The target is a serine/threonine protein kinase from Streptomyces.

Target sequence: MYNAPEGFSVALPQGWKRLSEDIRPGNSAYRILFGADGDPRTLTITFSQQLRSSDPVAVWRDDVEPALSQADIGFQRIGVIRAATYRGRSSADMEWLSDFEGTRIRTLGRGFLVGENTGYSLRWTTPAADWNDTANRQALDAFFRTFRE

Starting minibinder sequence: QSKLRMIIYEEIQGFLIHKAFSEDPDEELFYLFKKYIKKGNAEIFLKVLPKTLRKRLLKAAKKKGDPEAVKLVEKFI

Predicted complex (target, then binder):
Amino acid sequence: MYNAPEGFSVALPQGWKRLSEDIRPGNSAYRILFGADGDPRTLTITFSQQLRSSDPVAVWRDDVEPALSQADIGFQRIGVIRAATYRGRSSADMEWLSDFEGTRIRTLGRGFLVGENTGYSLRWTTPAADWNDTANRQALDAFFRTFRE
Amino acid sequence: QSKLRMIIYEEIQGFLIHKAFSEDPDEELFYLFKKYIKKGNAEIFLKVLPKTLRKRLLKAAKKKGDPEAVKLVEKFI
């Protein structure tokens, strides 16, 4: 179980560490990238207090999807943006494909509110060809089951 | 080096996701680039950066008055 100085915890695969981070003063907003050397998978945890909406579907649809689709990264949304409840919080998931150096990448992002215009996102990324591997499905499930803010 | 490019790719995606909530997204892009200049990895960053974002970065570097950054980015336009 990994316990972050920023106040969240999550189970990480063995050998995973903070690969990169951007942390605002007082942990008022942050983005932390986790992974391991030689492993093409990543988990990104983002905290923001400046969301434009308290509806997580609207945040994905109106803010995030347009930015990704305009960036010339081969963006393609998979399915629909799905509203849900995550640990008692209003949440929404978006899945998409993009390109990295000739490889198709698949991402699942789960955003959820913890307050008005304040929320987290957990973003899981792997090569698309590996998405359904048992180990990857188990790791994704463990991240979403064990994350605590 | 392959892992570094993937880290940069994911940081760029993080920037894209966050920019709708940013007061000054072009400034944030510029400071992300400066991070990689300090590490000696400016060219690797620019090769990973999508061309549309290279144009935004050039504009941001000019606005900040950073001629070294401008020269670096101009090589990749």

All structures and binding effects here are computed predictions, not measurements.

## Trial 1: Y9K, L16G

Here's the takeaway for Y9K with L16G: predicted binding deteriorates sharply. Both sit in the binder's first helix. Y9 hydrogen-bonds to target S98 and the D99 backbone, whereas lysine keeps only the packing against target F100. Glycine gives up L16's contacts with target L68 and A71 and may also loosen the helix. Either substitution could be responsible, and neither is kept.

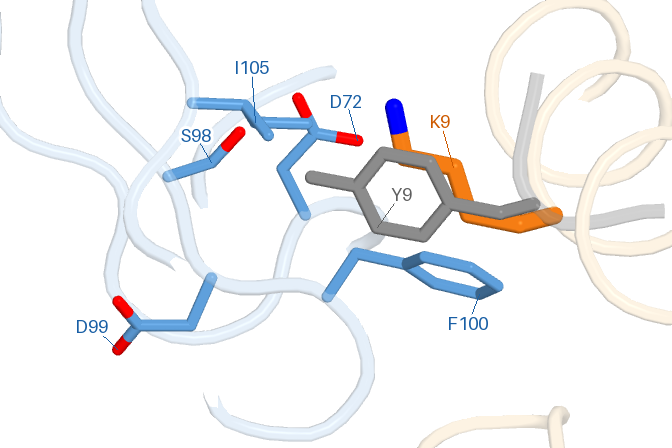
Y9K near target S98, D99 and F100, with the old side chain gray, the new one orange and target residues blue. Here and below, any dashes link polar atoms that lie close in one sampled model; the text goes by what most predictions agree on, which may be fewer bonds.

## Trial 2: M6I, L16M

The M6I/L16M mutant should bind less tightly than the starting design. Isoleucine still rests against target P40 and F100, and M16 keeps target L68 and A71 while adding I73. The cost may lie nearby, since binder Q13 loses its hydrogen bond to target S98, and binder Y9 and K19 lose some packing.

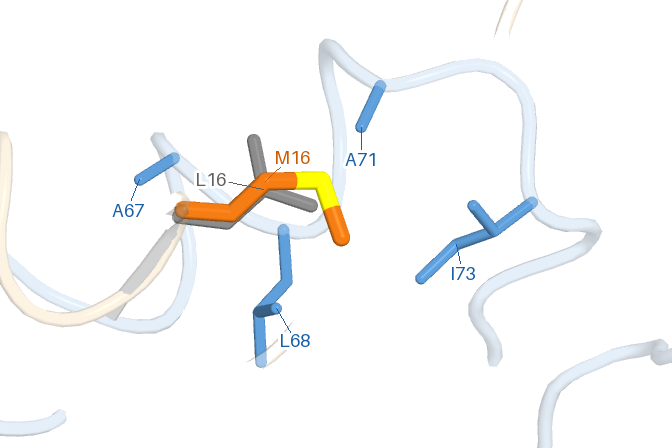
L16M beside target A67, L68, A71 and I73.

## Trial 3: I17Y, H18Q

Note that I17Y with H18Q is expected to strengthen the complex. In the first helix, I17 lies against target V64, L68, W96 and R123; the larger tyrosine keeps V64 and reaches T46, W60 and S121. H18 only grazes target T46, whereas glutamine packs against T46 and R31 and hydrogen-bonds to the arginine. Either the ring or the new polar pairing could explain the gain. Both substitutions carry forward.

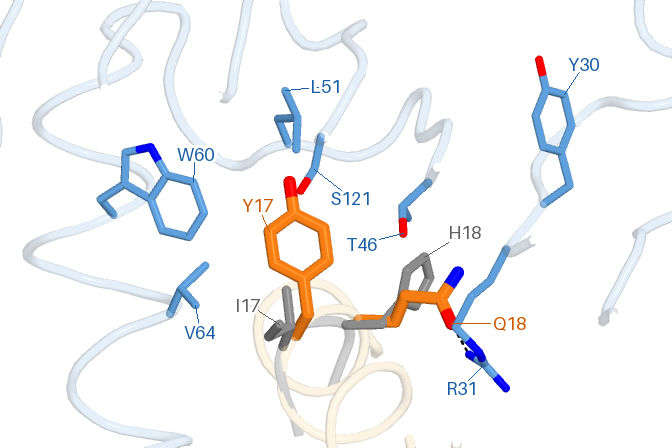
I17Y and H18Q among target R31, T46, W60, V64 and S121.

## Trial 4: E11K, Q13V, A20V, S22P

The takeaway for E11K, Q13V, A20V and S22P is that predicted binding falls far below the best design so far. The complex cannot be modelled reliably, so the new contacts are unknown. Reversing the charge of binder E11, which hydrogen-bonds to target S20, is one suspect, and enlarging binder A20 against target D63 is another.

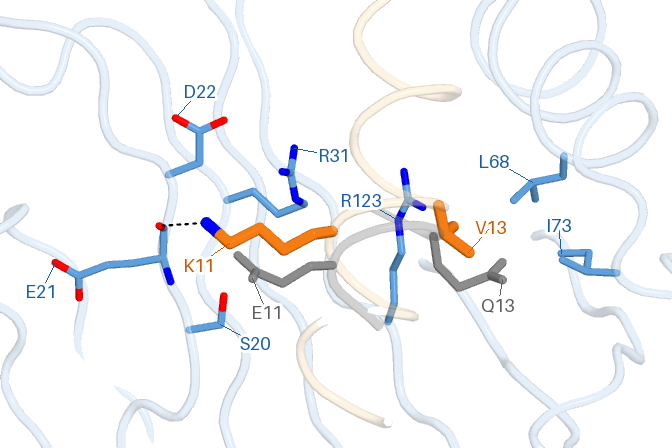
E11K and Q13V with target S20, R31, L68, I73 and R123.

## Trial 5: F15W

The F15W mutant is predicted to bind more tightly than the best design so far. The contacts don't explain why: both rings merely brush target R31 from the first helix, and binder F21 loses its packing against target Q50. The tryptophan is kept.

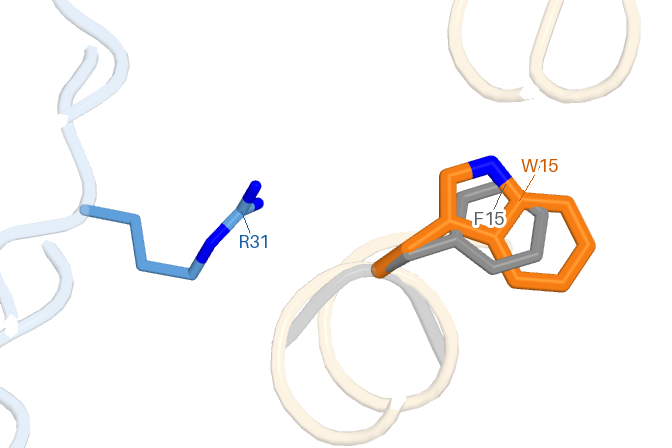
F15W next to target R31.

## Trial 6: M6R, E11D, Q13I, T52V

Together, M6R, E11D, Q13I and T52V are expected to strengthen the complex. R6 keeps methionine's contact with target F100 and trades packing against T42 for a hydrogen bond to the P40 backbone. The shorter acid at binder position 11 retains the hydrogen bond to target S20 and adds a salt bridge with R31.

I13, like the glutamine before it, makes little contact. In the fourth helix, V52 packs against target A71, whose backbone threonine had hydrogen-bonded. The new polar contacts plausibly help, though no substitution is isolated. All four carry forward.

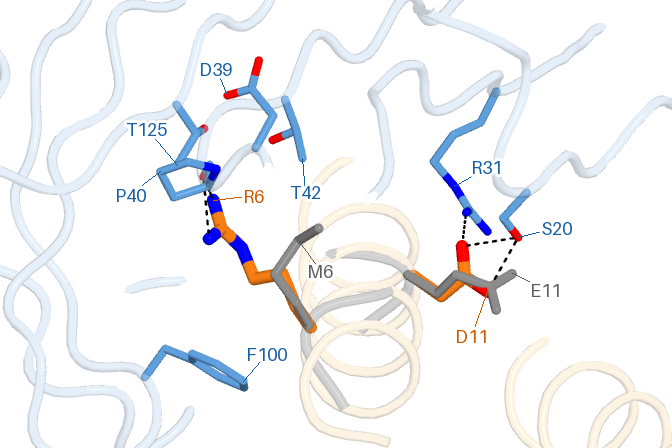
M6R and E11D with target S20, R31, P40, T42 and F100.

## Trial 7: K3Q, Y9R

For K3Q with Y9R, predicted binding holds steady, so the pair is not adopted. Q3 keeps the hydrogen bond to the target backbone at A36 but loses the one at D39. R9 lets go of target D99, yet still bonds to S98, lies against F100 and gains a salt bridge with D72. Arginine seems able to do much of tyrosine's job.

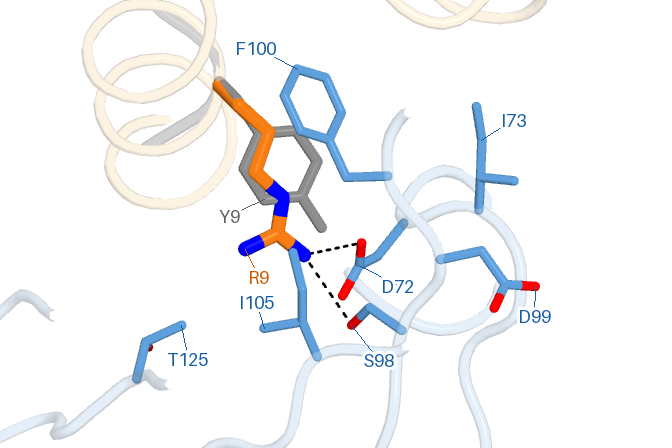
Y9R near target D72, S98, D99 and F100.

## Trial 8: S2A, R6L, I7F, Q18S

The mutant carrying S2A, R6L, I7F and Q18S should bind less tightly than the best design so far. Binder position 2 stays peripheral. Leucine packs against target P40 but cannot replace arginine's hydrogen bond, and F7 keeps target L19 while losing L33. Serine appears too short to reproduce Q18's bond to target R31 or its packing against T46. These losses may add up.

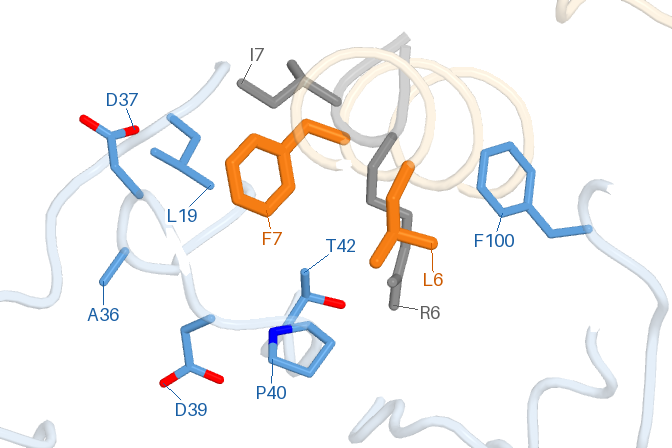
R6L and I7F with target L19, P40 and F100.

## Trial 9: A20D, P50W

Note that A20D with P50W is expected to weaken the complex greatly. Binder A20 sits against target D63, so an aspartate there probably meets charge repulsion. Binder P50, in a loop, only skims target A71, D72 and I73. Neither replacement finds a lasting contact, and binder Y9 loses its hydrogen bond to target S98. The bulky tryptophan may share the blame.

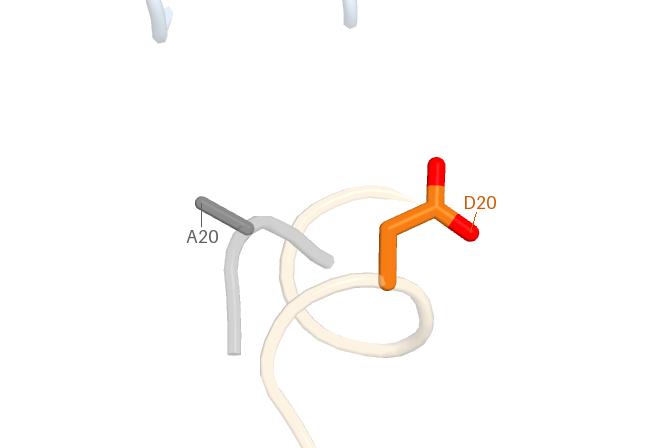
A20D, with the old binder laid onto the new pose and no target residue close enough to draw.

## Trial 10: Y17L

Here's the takeaway for Y17L: predicted binding holds steady. Tyrosine touches target T46, W60, V64, S121 and R123, while leucine reaches just V64 and L68. Binder E10 and I13 pick up contacts with target R123, including a salt bridge from E10, which may offset the smaller footprint. Tyrosine stays.

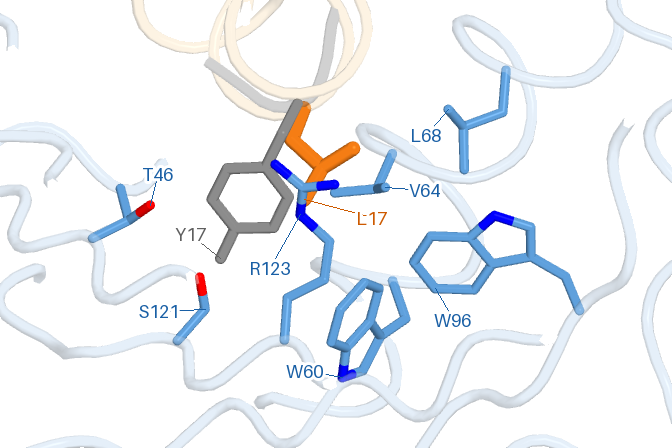
Y17L among target T46, W60, V64, L68 and R123.

## Trial 11: S2D, I7F, Y17E, P50D

With S2D, I7F, Y17E and P50D, the binder is predicted to hold the target less tightly than the best design so far. E17 hydrogen-bonds to target S121 and forms a salt bridge with R123, but gives up packing against T46 and W60. F7 again loses target L33. Binder D2 lands near target E101, and binder D50 near target D72, so repulsion may outweigh D50's new hydrogen bond to that residue's backbone.

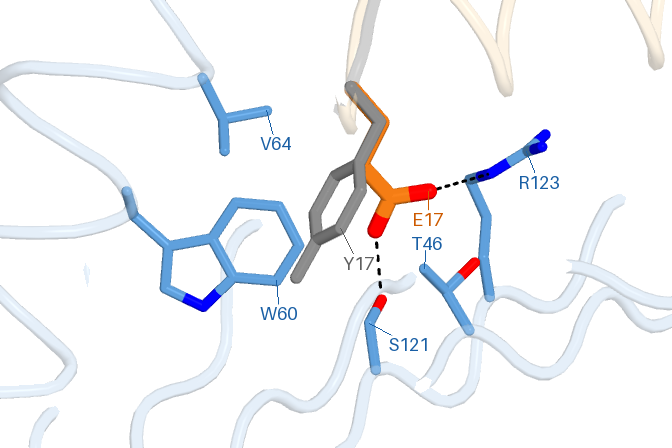
Y17E with target T46, W60, V64, S121 and R123.

## Trial 12: I7L, E10N

I7L with E10N is expected to leave the complex about as stable as before, and is not kept. L7 holds target L19 but not L33, while N10 rests against L33 as glutamate did. Binder K3 and R6 lose their hydrogen bonds to the target backbone but gain packing. Those bonds and E10's charge therefore look dispensable in this setting.

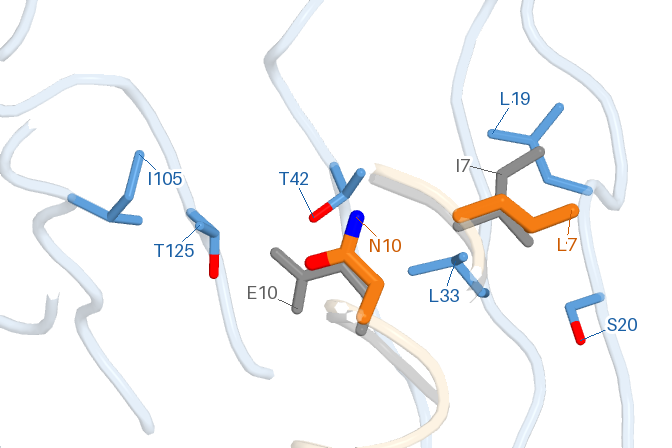
I7L and E10N near target L19, L33 and T42.

## Trial 13: R6K, Y9L, D11V, E28Q

The takeaway for R6K, Y9L, D11V and E28Q is a steep drop in predicted binding. No trustworthy placement of the binder emerges, so only the old contacts offer clues. Leucine cannot make Y9's side-chain hydrogen bonds. Valine removes the charge paired with target R31, and E28Q, in the second helix, removes the one paired with target R24. Losing these together may be too much.

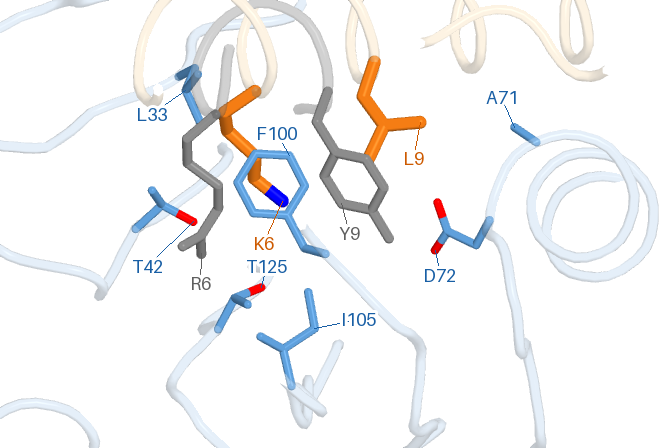
R6K and Y9L with target T42, D72, F100 and I105.

## Trial 14: G14D

The G14D mutant should bind less tightly than the best design so far. Glycine hardly engages target R31 and R123, and aspartate forms salt bridges with both. However, binder Q18 loses its hold on R31, and binder Y17 loses target T46. The likely lesson is that glycine leaves room for contacts one helical turn away that are worth more than the new charge pairs.

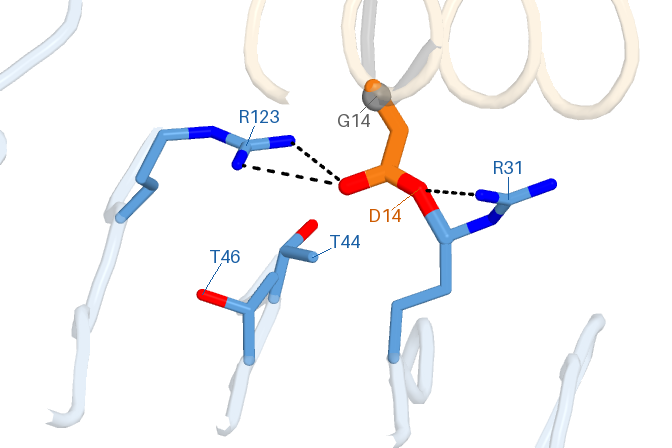
G14D beside target R31, T44, T46 and R123.

## Trial 15: F21D

Note that F21D is expected to weaken the complex. At the end of the first helix, phenylalanine covers target L51, V59 and D63. Aspartate hydrogen-bonds to target S48 and touches Q50 and L51, but leaves V59 and brings a negative charge close to D63. Lost hydrophobic packing and repulsion probably both contribute.

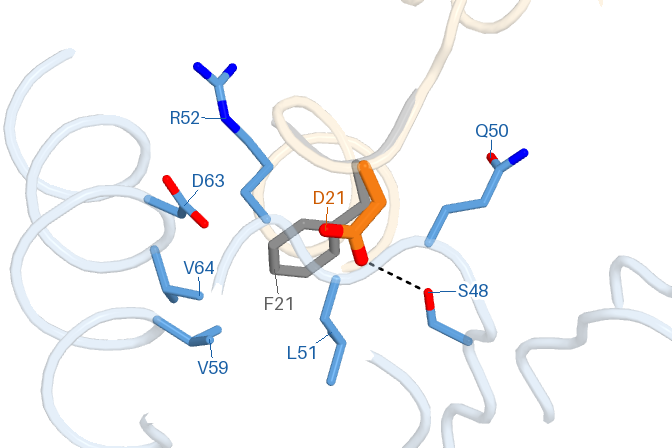
F21D among target S48, Q50, L51, V59 and D63.

## Trial 16: R5Y, A20L

For R5Y with A20L, predicted binding deteriorates severely. Y5 preserves the packing against target F100 and E101 but not arginine's salt bridge with E101. L20 keeps target D63 and even adds contacts with R52, so the contacts alone hardly explain so large a drop. The missing charge, the extra bulk at position 20 or both may matter.

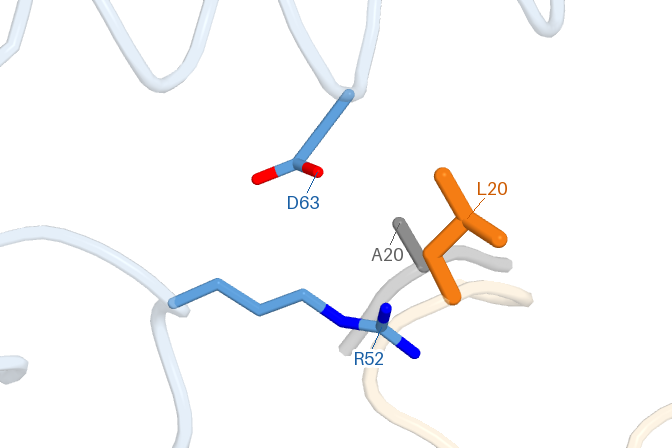
A20L beside target R52 and D63.

## Trial 17: R5K

The R5K mutant is predicted to bind much as the best design so far does. Lysine reproduces both the packing against target F100 and E101 and the salt bridge with E101, suggesting that either long, positive side chain serves. Arginine stays.

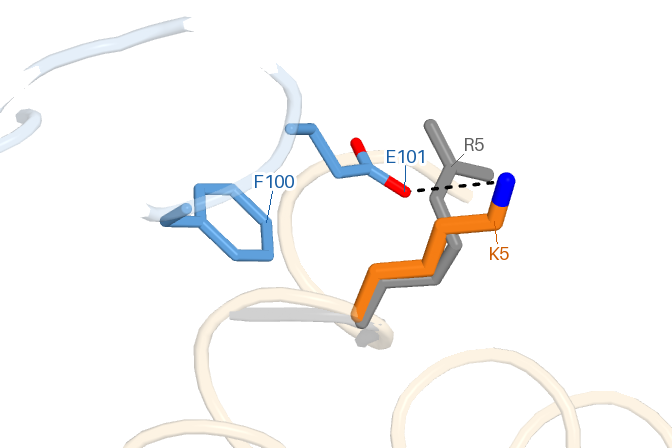
R5K next to target F100 and E101.

## Trial 18: Y17F

Y17F is expected to leave the strength of the complex essentially unchanged. Phenylalanine loses target T46 but keeps W60, V64, S121 and R123, so the hydroxyl appears to add little. The substitution is not adopted.

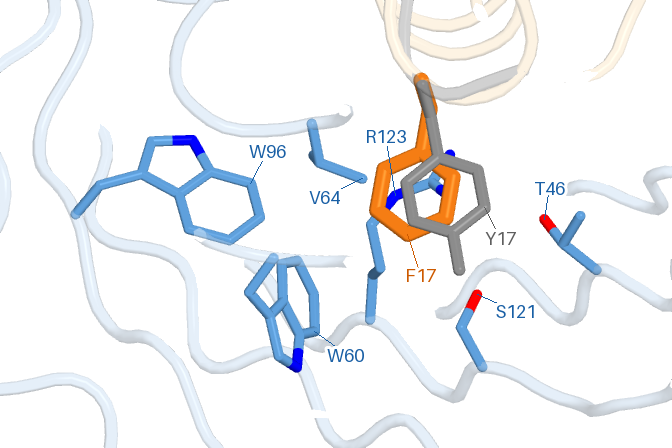
Y17F among target T46, W60, V64, S121 and R123.

## Trial 19: I7W, F21R

Here's the takeaway for I7W with F21R: predicted binding deteriorates. W7 keeps target L19 but loses L33. R21 hydrogen-bonds to target S48 and lies along L51 and R52, leaving V59 and D63. As with F21D, a polar contact seems a poor exchange for the ring, although tryptophan's bulk could also contribute.

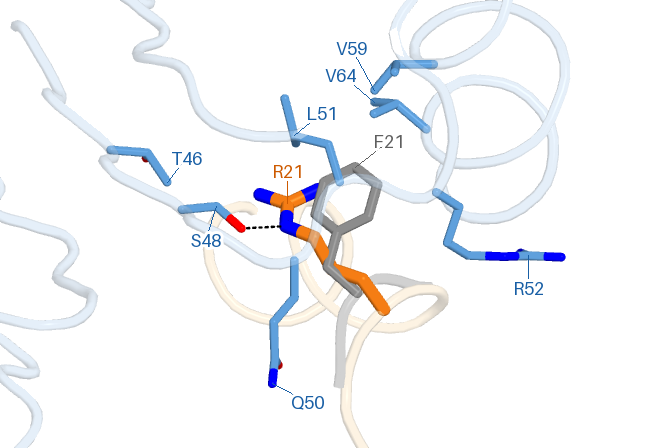
F21R with target S48, L51, R52 and V59.

## The best design and what the target wants

The best design overall comes from trial 6. It carries M6R, E11D, Q13I, F15W, I17Y, H18Q and T52V, and is predicted to bind far better than the start, through a confidently modelled interface.

Final sequence: QSKLRRIIYEDIIGWLYQKAFSEDPDEELFYLFKKYIKKGNAEIFLKVLPKVLRKRLLKAAKKKGDPEAVKLVEKFI

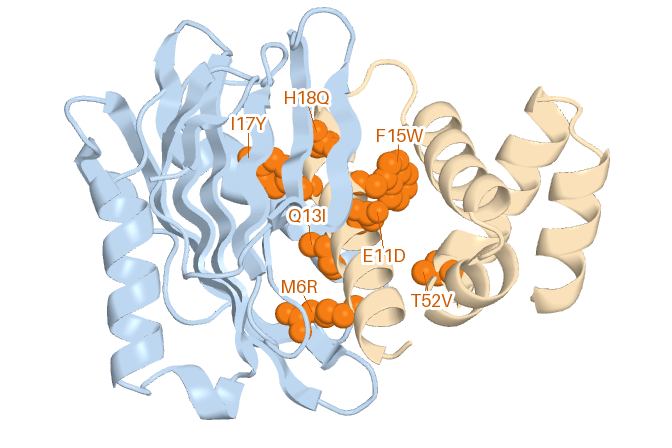
The whole final complex, with the target pale blue, the binder pale orange and side chains that differ from the start as orange spheres.

The predictions favor an interface carried mainly by the binder's first helix. Its hydrophobic contacts are L16 against target L68 and A71, tyrosine, phenylalanine or leucine at 17 against target V64, and F21 over target L51 and V59. Isoleucine or leucine suits position 7, beside target L19. Tryptophan is favored over phenylalanine at 15, for no evident reason.

Around these, the better-predicted designs have a positive side chain at 5 for target E101, arginine at 6 near target P40, and tyrosine or arginine at 9 to reach target S98 and F100. Binder D11 and Q18 both engage target R31, and binder E28 pairs with target R24. Most of these preferences come from combined substitutions, so their individual weights are uncertain.

The predictions argue for keeping glycine at 14 and probably alanine at 20, and against a charged residue at 21. More tentatively, they disfavor aromatics at 7 and acids facing target D63, D72 or E101. A new salt bridge or hydrogen bond is no assurance of better predicted binding when it displaces existing packing.